The target was reactive intermediate/imine deaminase from Pseudomonadota.

Target sequence: MKYKTVNKEKKNTPYSDAVEIGDFIQFSGMLGLGENGLVDGGVEAETHQIFKNLKDGLNYYDLDYSNVVKSLVMLKNMDDFPKFNEIYVSYFNEPLPVRSSFGVTDLAMGGCVEIEFLAHK

Starting minibinder sequence: SLSREEKNAILDAMLPAVSKALGQPVTFKDIVRAPVFPYPDKDGNVYYAAVIYVEVGGRRYRVVAILEPDGSVEIMNVADITDLPR

Folding the sequences together gives this model.
Amino acid sequence: MKYKTVNKEKKNTPYSDAVEIGDFIQFSGMLGLGENGLVDGGVEAETHQIFKNLKDGLNYYDLDYSNVVKSLVMLKNMDDFPKFNEIYVSYFNEPLPVRSSFGVTDLAMGGCVEIEFLAHK
Amino acid sequence: SLSREEKNAILDAMLPAVSKALGQPVTFKDIVRAPVFPYPDKDGNVYYAAVIYVEVGGRRYRVVAILEPDGSVEIMNVADITDLPR
């Protein structure tokens, strides 16, 4: 199995940003991290920032949101699910990616949402 | 939270990019609904994200836009949602 890691700039983390396996790109779980850490504004702001980060990752591979085939969604508070969904859906056209969503006790950096994306060329 | 005046100023800044993305003029009268969410980073730079629901030319569109701190506007996604439930 052959893969390519993407570490943007001077990132020193214990994981790769993405791995390319044939026609699939598997991204690491994304948090609502801007240039200077987690964005303020709760699940809404963090979700928008996640998709901004996803756009950068997809663009690196010459892909766009239509190439996303699966999302795995982790929410710190499932009460956020309705407002998360409205923003989430706004970033996709039909057909939507397949999806799993569930609540978790905590997320890294104190995040409200984390999403793992799988894309197909 | 944003005042009505602040929200309208942000949407006004986005409308040229929205019009370009839809290939037709879009003004405030065409906006059905547009939730706007500010999100500052740790340095206090503020981004504004909006999900803009537009009705023009007999069609319904959903446009996601981000106003960057430098005043530039990025269109993140455009969907024709005419056939989706209201």
């Amino acid at each position: 199995m052959k893969y390519k890691t993407v570490n943007k700039e001077k990132k020193n983390t214990p994981y790769s940003d993405a791995v390319e396996i044939g026609d699939f790109i598997q991204f690491s779980g994304m948090l609502g991290l801007g240039e200077n850490g987690l964005v303020d504004g709760g699940v809404e702001a963090e979700t928008h920032q996640i998709f901004k980060n996803l756009k950068d990752g997809l663009n690196y591979y010459d892909l766009d949101y239509s190439n996303v085939v699966k999302s795995l969604v982790m929410l710190k508070n499932m009460d956020d699910f309705p407002k998360f969904n409205e923003i989430y859906v706004s970033y996709f056209n039909e057909p939507l990616p397949v999806r799993s969503s569930f609540g978790v006790t905590d997320l890294a950096m104190g995040g409200c949402v984390e999403i793992e994306f799988l894309a197909h060329k | 939270s944003l005042s009505r005046e602040e929200k309208n100023a942000i949407l006004d800044a986005m409308l040229p990019a929205v019009s370009k993305a839809l290939g037709q003029p879009v003004t405030f009268k065409d906006i059905v609904r547009a939730p706007v969410f500010p999100y500052p980073d740790k340095d206090g730079n503020v981004y504004y994200a909006a999900v803009i629901y537009v009705e023009v030319g007999g069609r319904r569109y959903r446009v996601v836009a981000i106003l960057e701190p430098d005043g530039s506007v990025e269109i993140m996604n455009v969907a024709d949602i005419t056939d989706l439930p209201r």

All structures and outcomes described here were computed from a structural model, so they are plausible predictions that no measurement has confirmed.

The first trial put glutamine in place of Glu68, on the binder's third strand. Computed binding went down sharply, and the starting design remained the incumbent, the best design so far. Glu68 had formed a salt bridge with the target's Lys52, whereas the glutamine variant could not be placed reliably on the target. Glutamine is nearly the same size as glutamate but is neutral, which suggested that the negative charge was what mattered here.

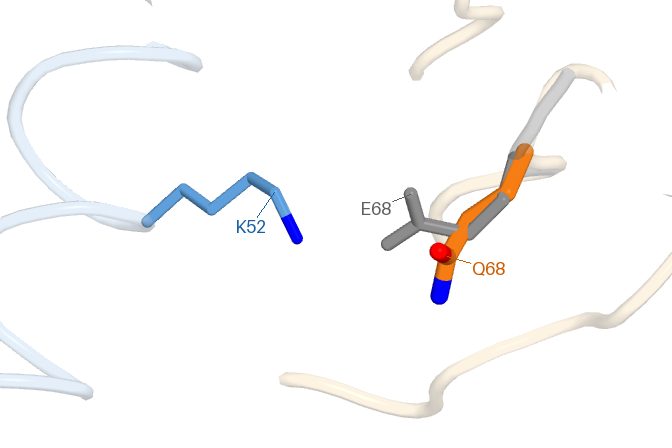
Glutamine (orange) in place of the binder's Glu68 (gray), laid onto the incumbent's pose, with the target's Lys52 in blue. Only one of the repeated predictions is pictured each time, with dashes for its possible hydrogen bonds; the text follows the consensus of the predictions, so the two can differ.

With alanine in place of Lys42, in a binder loop, computed binding stayed about level. The lysine had rested against the target's Asn36, and alanine did the same, although the neighboring binder residue Asp41 lost its hydrogen bond to Asn36. Neither the long side chain nor that bond seemed essential in this design. The mutation was not carried forward.

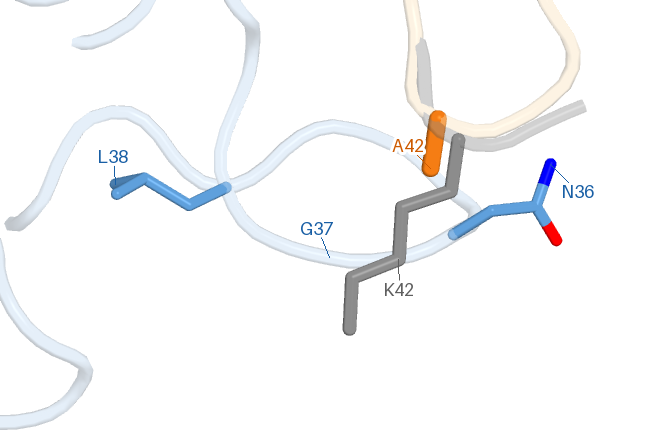
Alanine in place of the binder's Lys42, with target residues Asn36, Gly37 and Leu38.

Glutamate in place of Arg62, on the third strand, sent computed binding far down. The arginine had donated hydrogen bonds to the backbone of the target's Val89 and Phe92, at the end of a helix, and had lain against Val89 and Ser90. The variant had no dependable bound arrangement. Backbone carbonyls at a helix end tend to welcome a positive hydrogen-bond donor, and a negative carboxylate was probably a poor match for them.

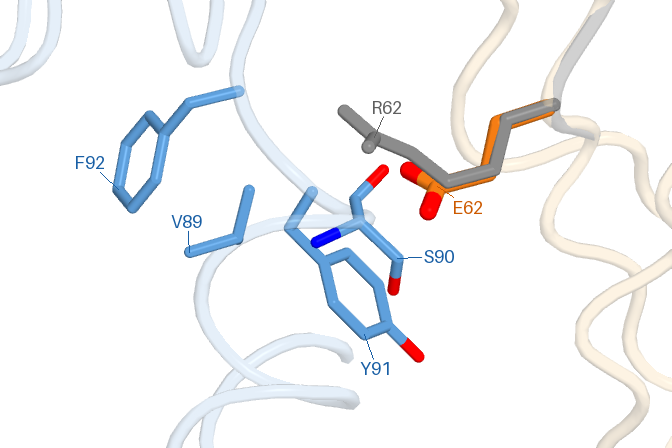
Glutamate in place of the binder's Arg62, overlaid on the incumbent's pose beside target residues Val89, Ser90, Tyr91 and Phe92.

On the fourth strand, histidine was tried in place of Asn77, and computed binding dropped steeply. Asn77 had hydrogen-bonded to the backbone of the target's Ser90 and Tyr91 and to its Asn93, while also sitting against Tyr91. The variant's position on the target was too uncertain for new contacts to be read. Histidine can both donate and accept hydrogen bonds, but its ring may not have presented them where the compact amide did.

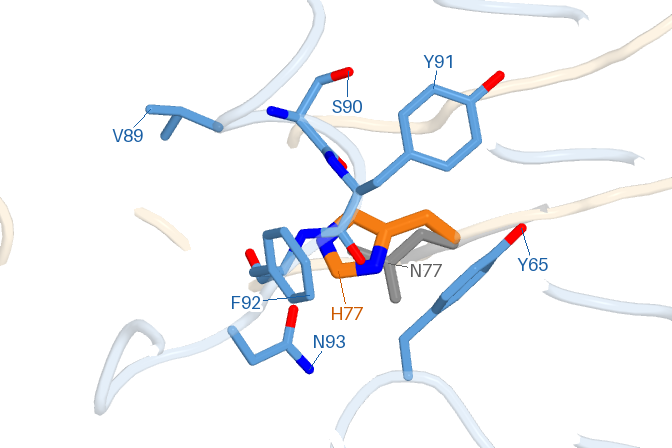
Histidine in place of the binder's Asn77, laid onto the incumbent's pose, with target residues including Ser90, Tyr91 and Asn93.

The next trial put tyrosine in place of Asn77. Computed binding went down by a wide margin, and no trustworthy complex emerged. Tyrosine carries its hydroxyl at the far end of a large ring, so it was presumably ill suited to the close-range bonds that asparagine had made with the target's backbone. Its extra surface evidently offered no adequate compensation.

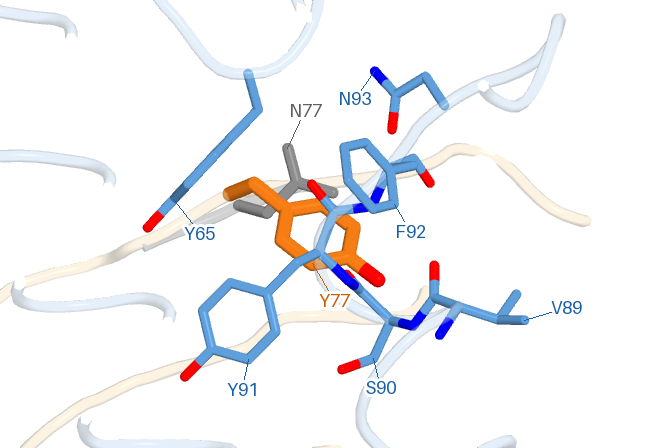
Tyrosine in place of the binder's Asn77, overlaid on the incumbent's pose near the target's Tyr65 and Val89 through Asn93.

When leucine stood in place of Arg62, computed binding fell far below the incumbent's. The model could not settle on a placement for this variant. Leucine could in principle have leaned on the target's Val89 and Ser90, but its side chain could not replace arginine's hydrogen bonds to the backbone. Taken with the glutamate result, this suggested that losing arginine's own interactions was costly even when no negative charge was introduced.

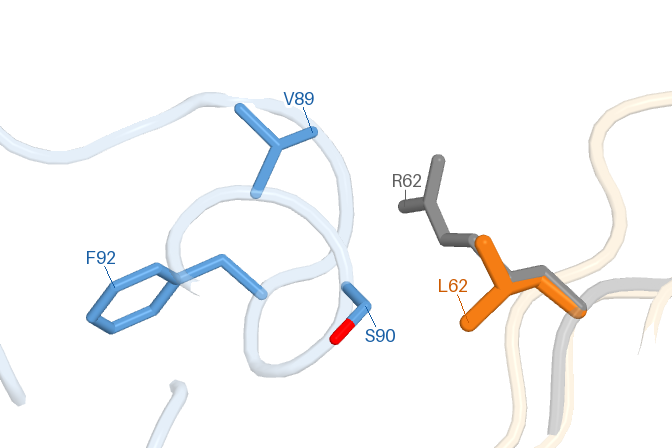
Leucine in place of the binder's Arg62, laid onto the incumbent's pose, with target residues Val89, Ser90 and Phe92.

Alanine in place of Asn77 took computed binding down heavily and left the bound arrangement uncertain. Alanine is too small to have plausibly crowded the target, so bulk alone could not account for the losses at this position. The simplest reading of the histidine, tyrosine and alanine variants together was that the target's Ser90, Tyr91 and Asn93 called for asparagine's particular hydrogen-bonding geometry.

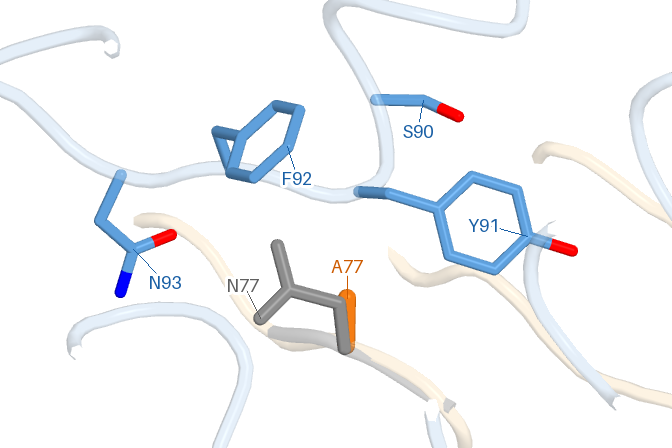
Alanine in place of the binder's Asn77, superimposed on the incumbent's pose beside target residues Ser90, Tyr91, Phe92 and Asn93.

A trial on the first strand put arginine in place of Tyr39, and computed binding hardly moved. The tyrosine had touched the target's Val39 and Ala45 and hydrogen-bonded to its Gln49. Arginine kept the Ala45 contact and the bond to Gln49 but no longer met the target's Val39. Elsewhere, the binder's Asp41 lost its hydrogen bond to target Asn36, and the backbone of binder Ile75 lost its bond to target Lys55. These losses were not reflected in the outcome, and the starting design stayed the incumbent.

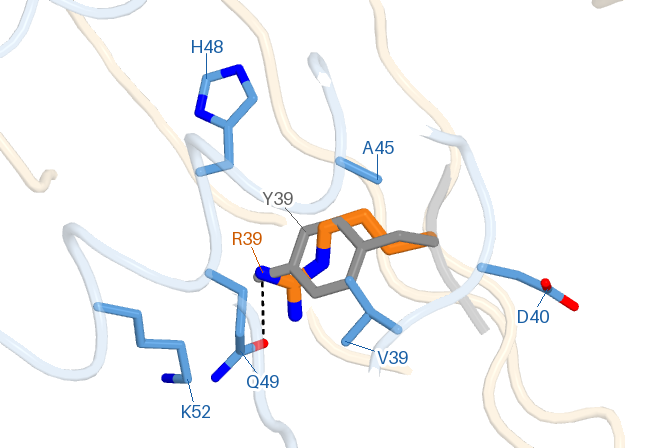
Arginine in place of the binder's Tyr39, with target residues including Val39, Ala45 and Gln49.

With tyrosine in place of Phe37, also on the first strand, computed binding went up. Phenylalanine had lain against only the target's Glu44, whereas tyrosine also reached His48 and Ile87. The added hydroxyl made no identified hydrogen bond, so the gain probably came from a slightly longer aromatic side chain fitting this partly polar patch more fully. This variant became the incumbent.

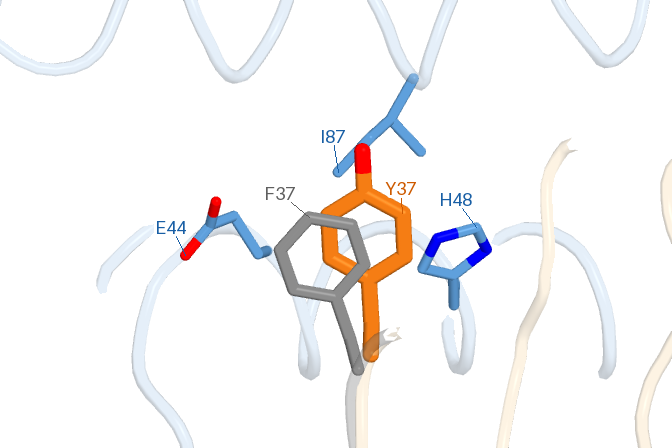
Tyrosine in place of the binder's Phe37, with target residues Glu44, His48 and Ile87.

Lysine in place of Asp43, in the loop after the first strand, sent computed binding far up. Aspartate had hydrogen-bonded to the target's Asn36, and lysine both bonded to that residue and lay against it. The longer side chain may have helped by adding contact surface. Removing a negative charge from a loop that ran near the target's Asp40 may also have helped, though this trial could not separate the two effects. Lys43 was carried forward along with Tyr37.

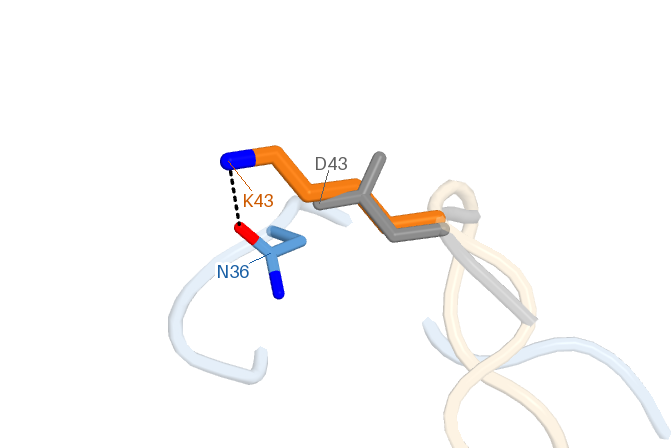
Lysine in place of the binder's Asp43, with the target's Asn36.

Valine was then tried in place of Tyr39, and computed binding rose steeply. In the incumbent, the tyrosine had spread across the target's Val39, Ala45, His48 and Gln49. Valine touched only the nonpolar pair, target Val39 and Ala45, while the binder's Tyr47, on the second strand, gained a hydrogen bond to target Gln49 and settled against Gln49 and Lys52. The binder's Glu74 lost its salt bridge to Lys52. A likely explanation was that a short, branched side chain suited both the strand and the small hydrophobic patch, and left room for Tyr47 to engage. The mutation joined Tyr37 and Lys43 in the new incumbent.

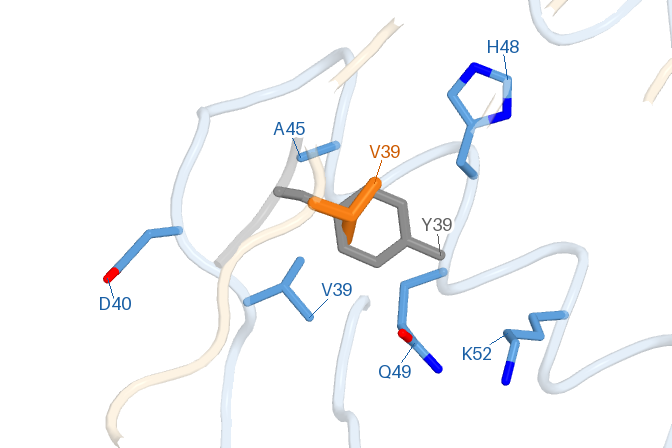
Valine in place of the binder's Tyr39, with target residues including Val39, Ala45, His48, Gln49 and Lys52.

Asparagine in place of Leu84, in a loop near the binder's C-terminus, left computed binding essentially unchanged. Leucine had only grazed the target's Glu94, and asparagine formed a hydrogen bond with it. A bond at the rim of an interface competes with water, which may be why this one added no clear benefit. The incumbent kept its leucine.

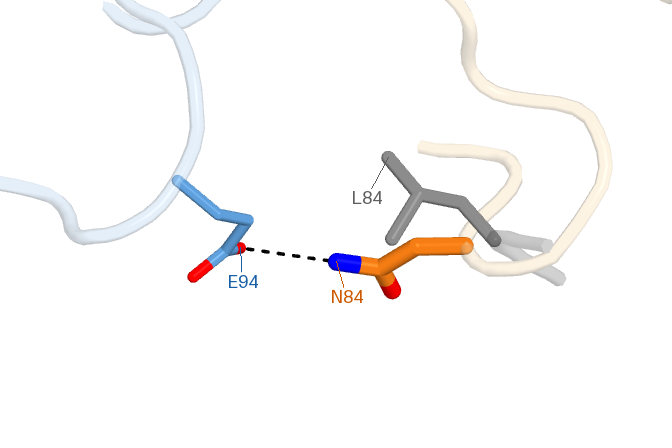
Asparagine in place of the binder's Leu84, with the target's Glu94.

The next trial put glutamine in place of the binder's Val39. Computed binding went down sharply. Valine had nestled against the target's Val39 and Ala45; glutamine kept the Ala45 contact and hydrogen-bonded to that residue's backbone, but lost touch with target Val39. The salt bridge that the incumbent had between binder Lys42 and target Asp40 also disappeared. Like tyrosine and arginine, glutamine is longer and more polar than valine, and the site appeared to reward a compact hydrophobic fit more than an extra hydrogen bond. Valine was retained.

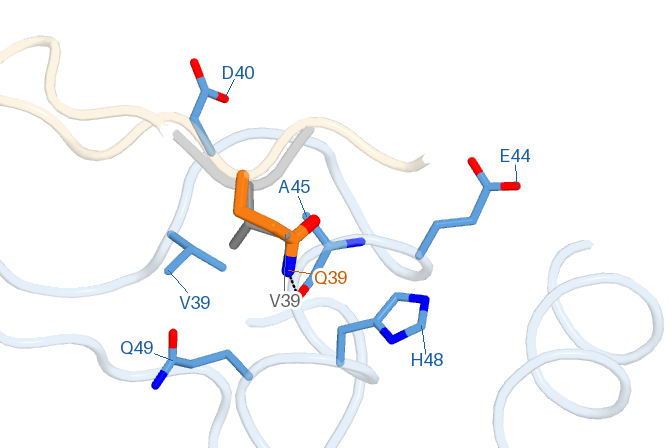
Glutamine in place of the binder's Val39, with target residues including Val39, Asp40 and Ala45.

With tyrosine in place of Lys43, computed binding held about steady. In this incumbent the lysine simply lay against the target's Asn36, without its earlier hydrogen bond, and tyrosine did likewise, although binder Lys42 lost its salt bridge to target Asp40. A positive charge at position 43 therefore seemed unnecessary. Lysine's advantage over aspartate more likely came from features that tyrosine shared, namely a larger contact surface or the absence of a negative charge. Lys43 stayed.

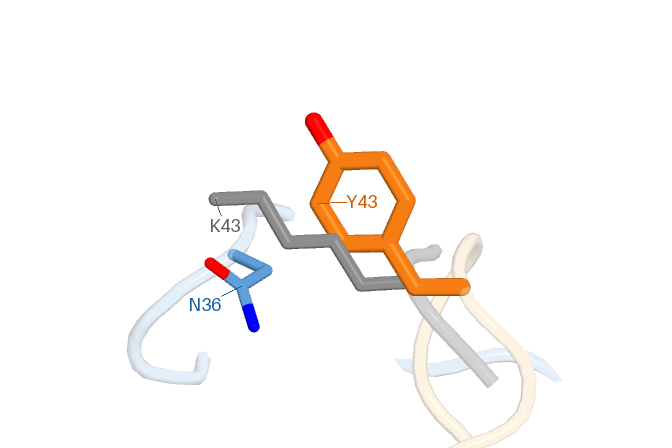
Tyrosine in place of the binder's Lys43, with the target's Asn36.

On the fourth strand, alanine in place of Met76 made little difference to computed binding. Methionine had stretched across the target's Lys52, Lys55 and Tyr91, while alanine reached only Tyr91, and the binder's Ile66 also lost contact with Lys52. The contacts did not explain why this was tolerated, though packing against flexible lysines may have been worth little. The incumbent was unchanged.

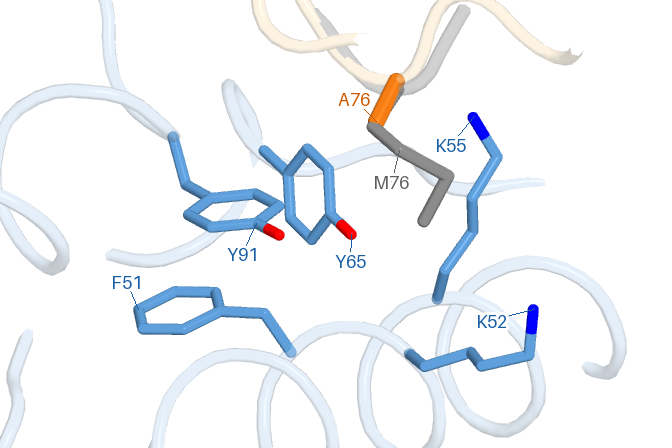
Alanine in place of the binder's Met76, with target residues including Lys52, Lys55 and Tyr91.

Glutamate was tried in place of Arg4, in the binder's first helix, and computed binding remained about the same. Neither side chain made a lasting contact with the target, so the charge reversal was presumably too far from the interface to matter. The mutation was not kept.

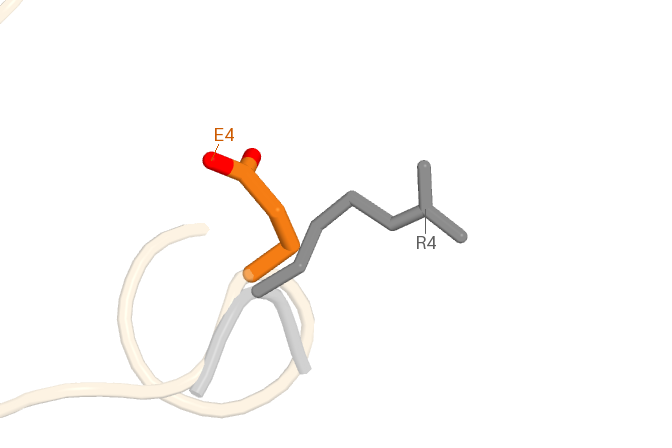
Glutamate in place of the binder's Arg4, with no target residue near enough to be drawn.

The best design overall carried tyrosine in place of Phe37, valine in place of Tyr39 and lysine in place of Asp43. Its computed binding was far above that of the starting design, and its interface was predicted with confidence.

Final minibinder sequence: SLSREEKNAILDAMLPAVSKALGQPVTFKDIVRAPVYPVPDKKGNVYYAAVIYVEVGGRRYRVVAILEPDGSVEIMNVADITDLPR

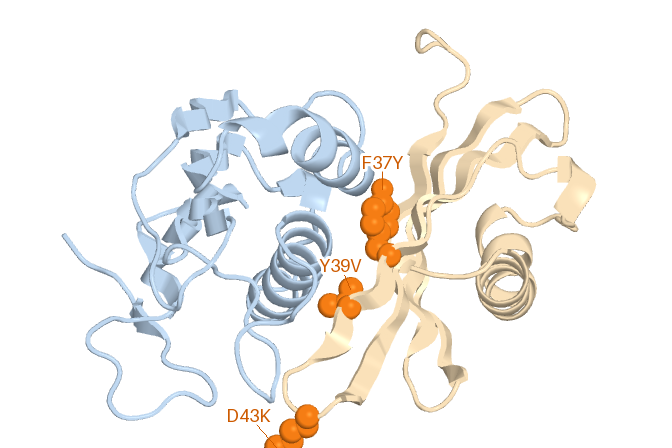
The whole final complex, with the target in pale blue, the binder in pale orange and the binder's Tyr37, Val39 and Lys43 as orange spheres.

Against this target, the predictions favored a binder anchored by specific polar side chains. These were arginine at position 62 and asparagine at 77, which between them hydrogen-bonded to the target's stretch from Val89 to Asn93, largely through its backbone, and glutamate at 68, paired with the target's Lys52. Every replacement tried at these positions brought computed binding far down, even the conservative glutamine at 68.

Along the binder's first strand and the following loop, the predictions favored tyrosine at 37 against the target's Glu44, His48 and Ile87, and a compact hydrophobic valine at 39 against the target's Val39 and Ala45, with binder Tyr47 free to reach target Gln49. At 43 they favored a side chain large enough to lie along the target's Asn36, with lysine and tyrosine serving about equally. The modelled interface also included salt bridges from binder Arg33 to target Glu86 and from binder Glu74 to target Lys55, and a backbone hydrogen bond between binder Pro40 and target Asp40, though no trial mutated those binder residues.

The mutations tried at binder positions 4, 42, 76 and 84 mattered little to computed binding. What the predictions argued against was disturbing the polar anchors, leaving aspartate at 43, or filling position 39 with a long or bulky polar side chain for the sake of a hydrogen bond.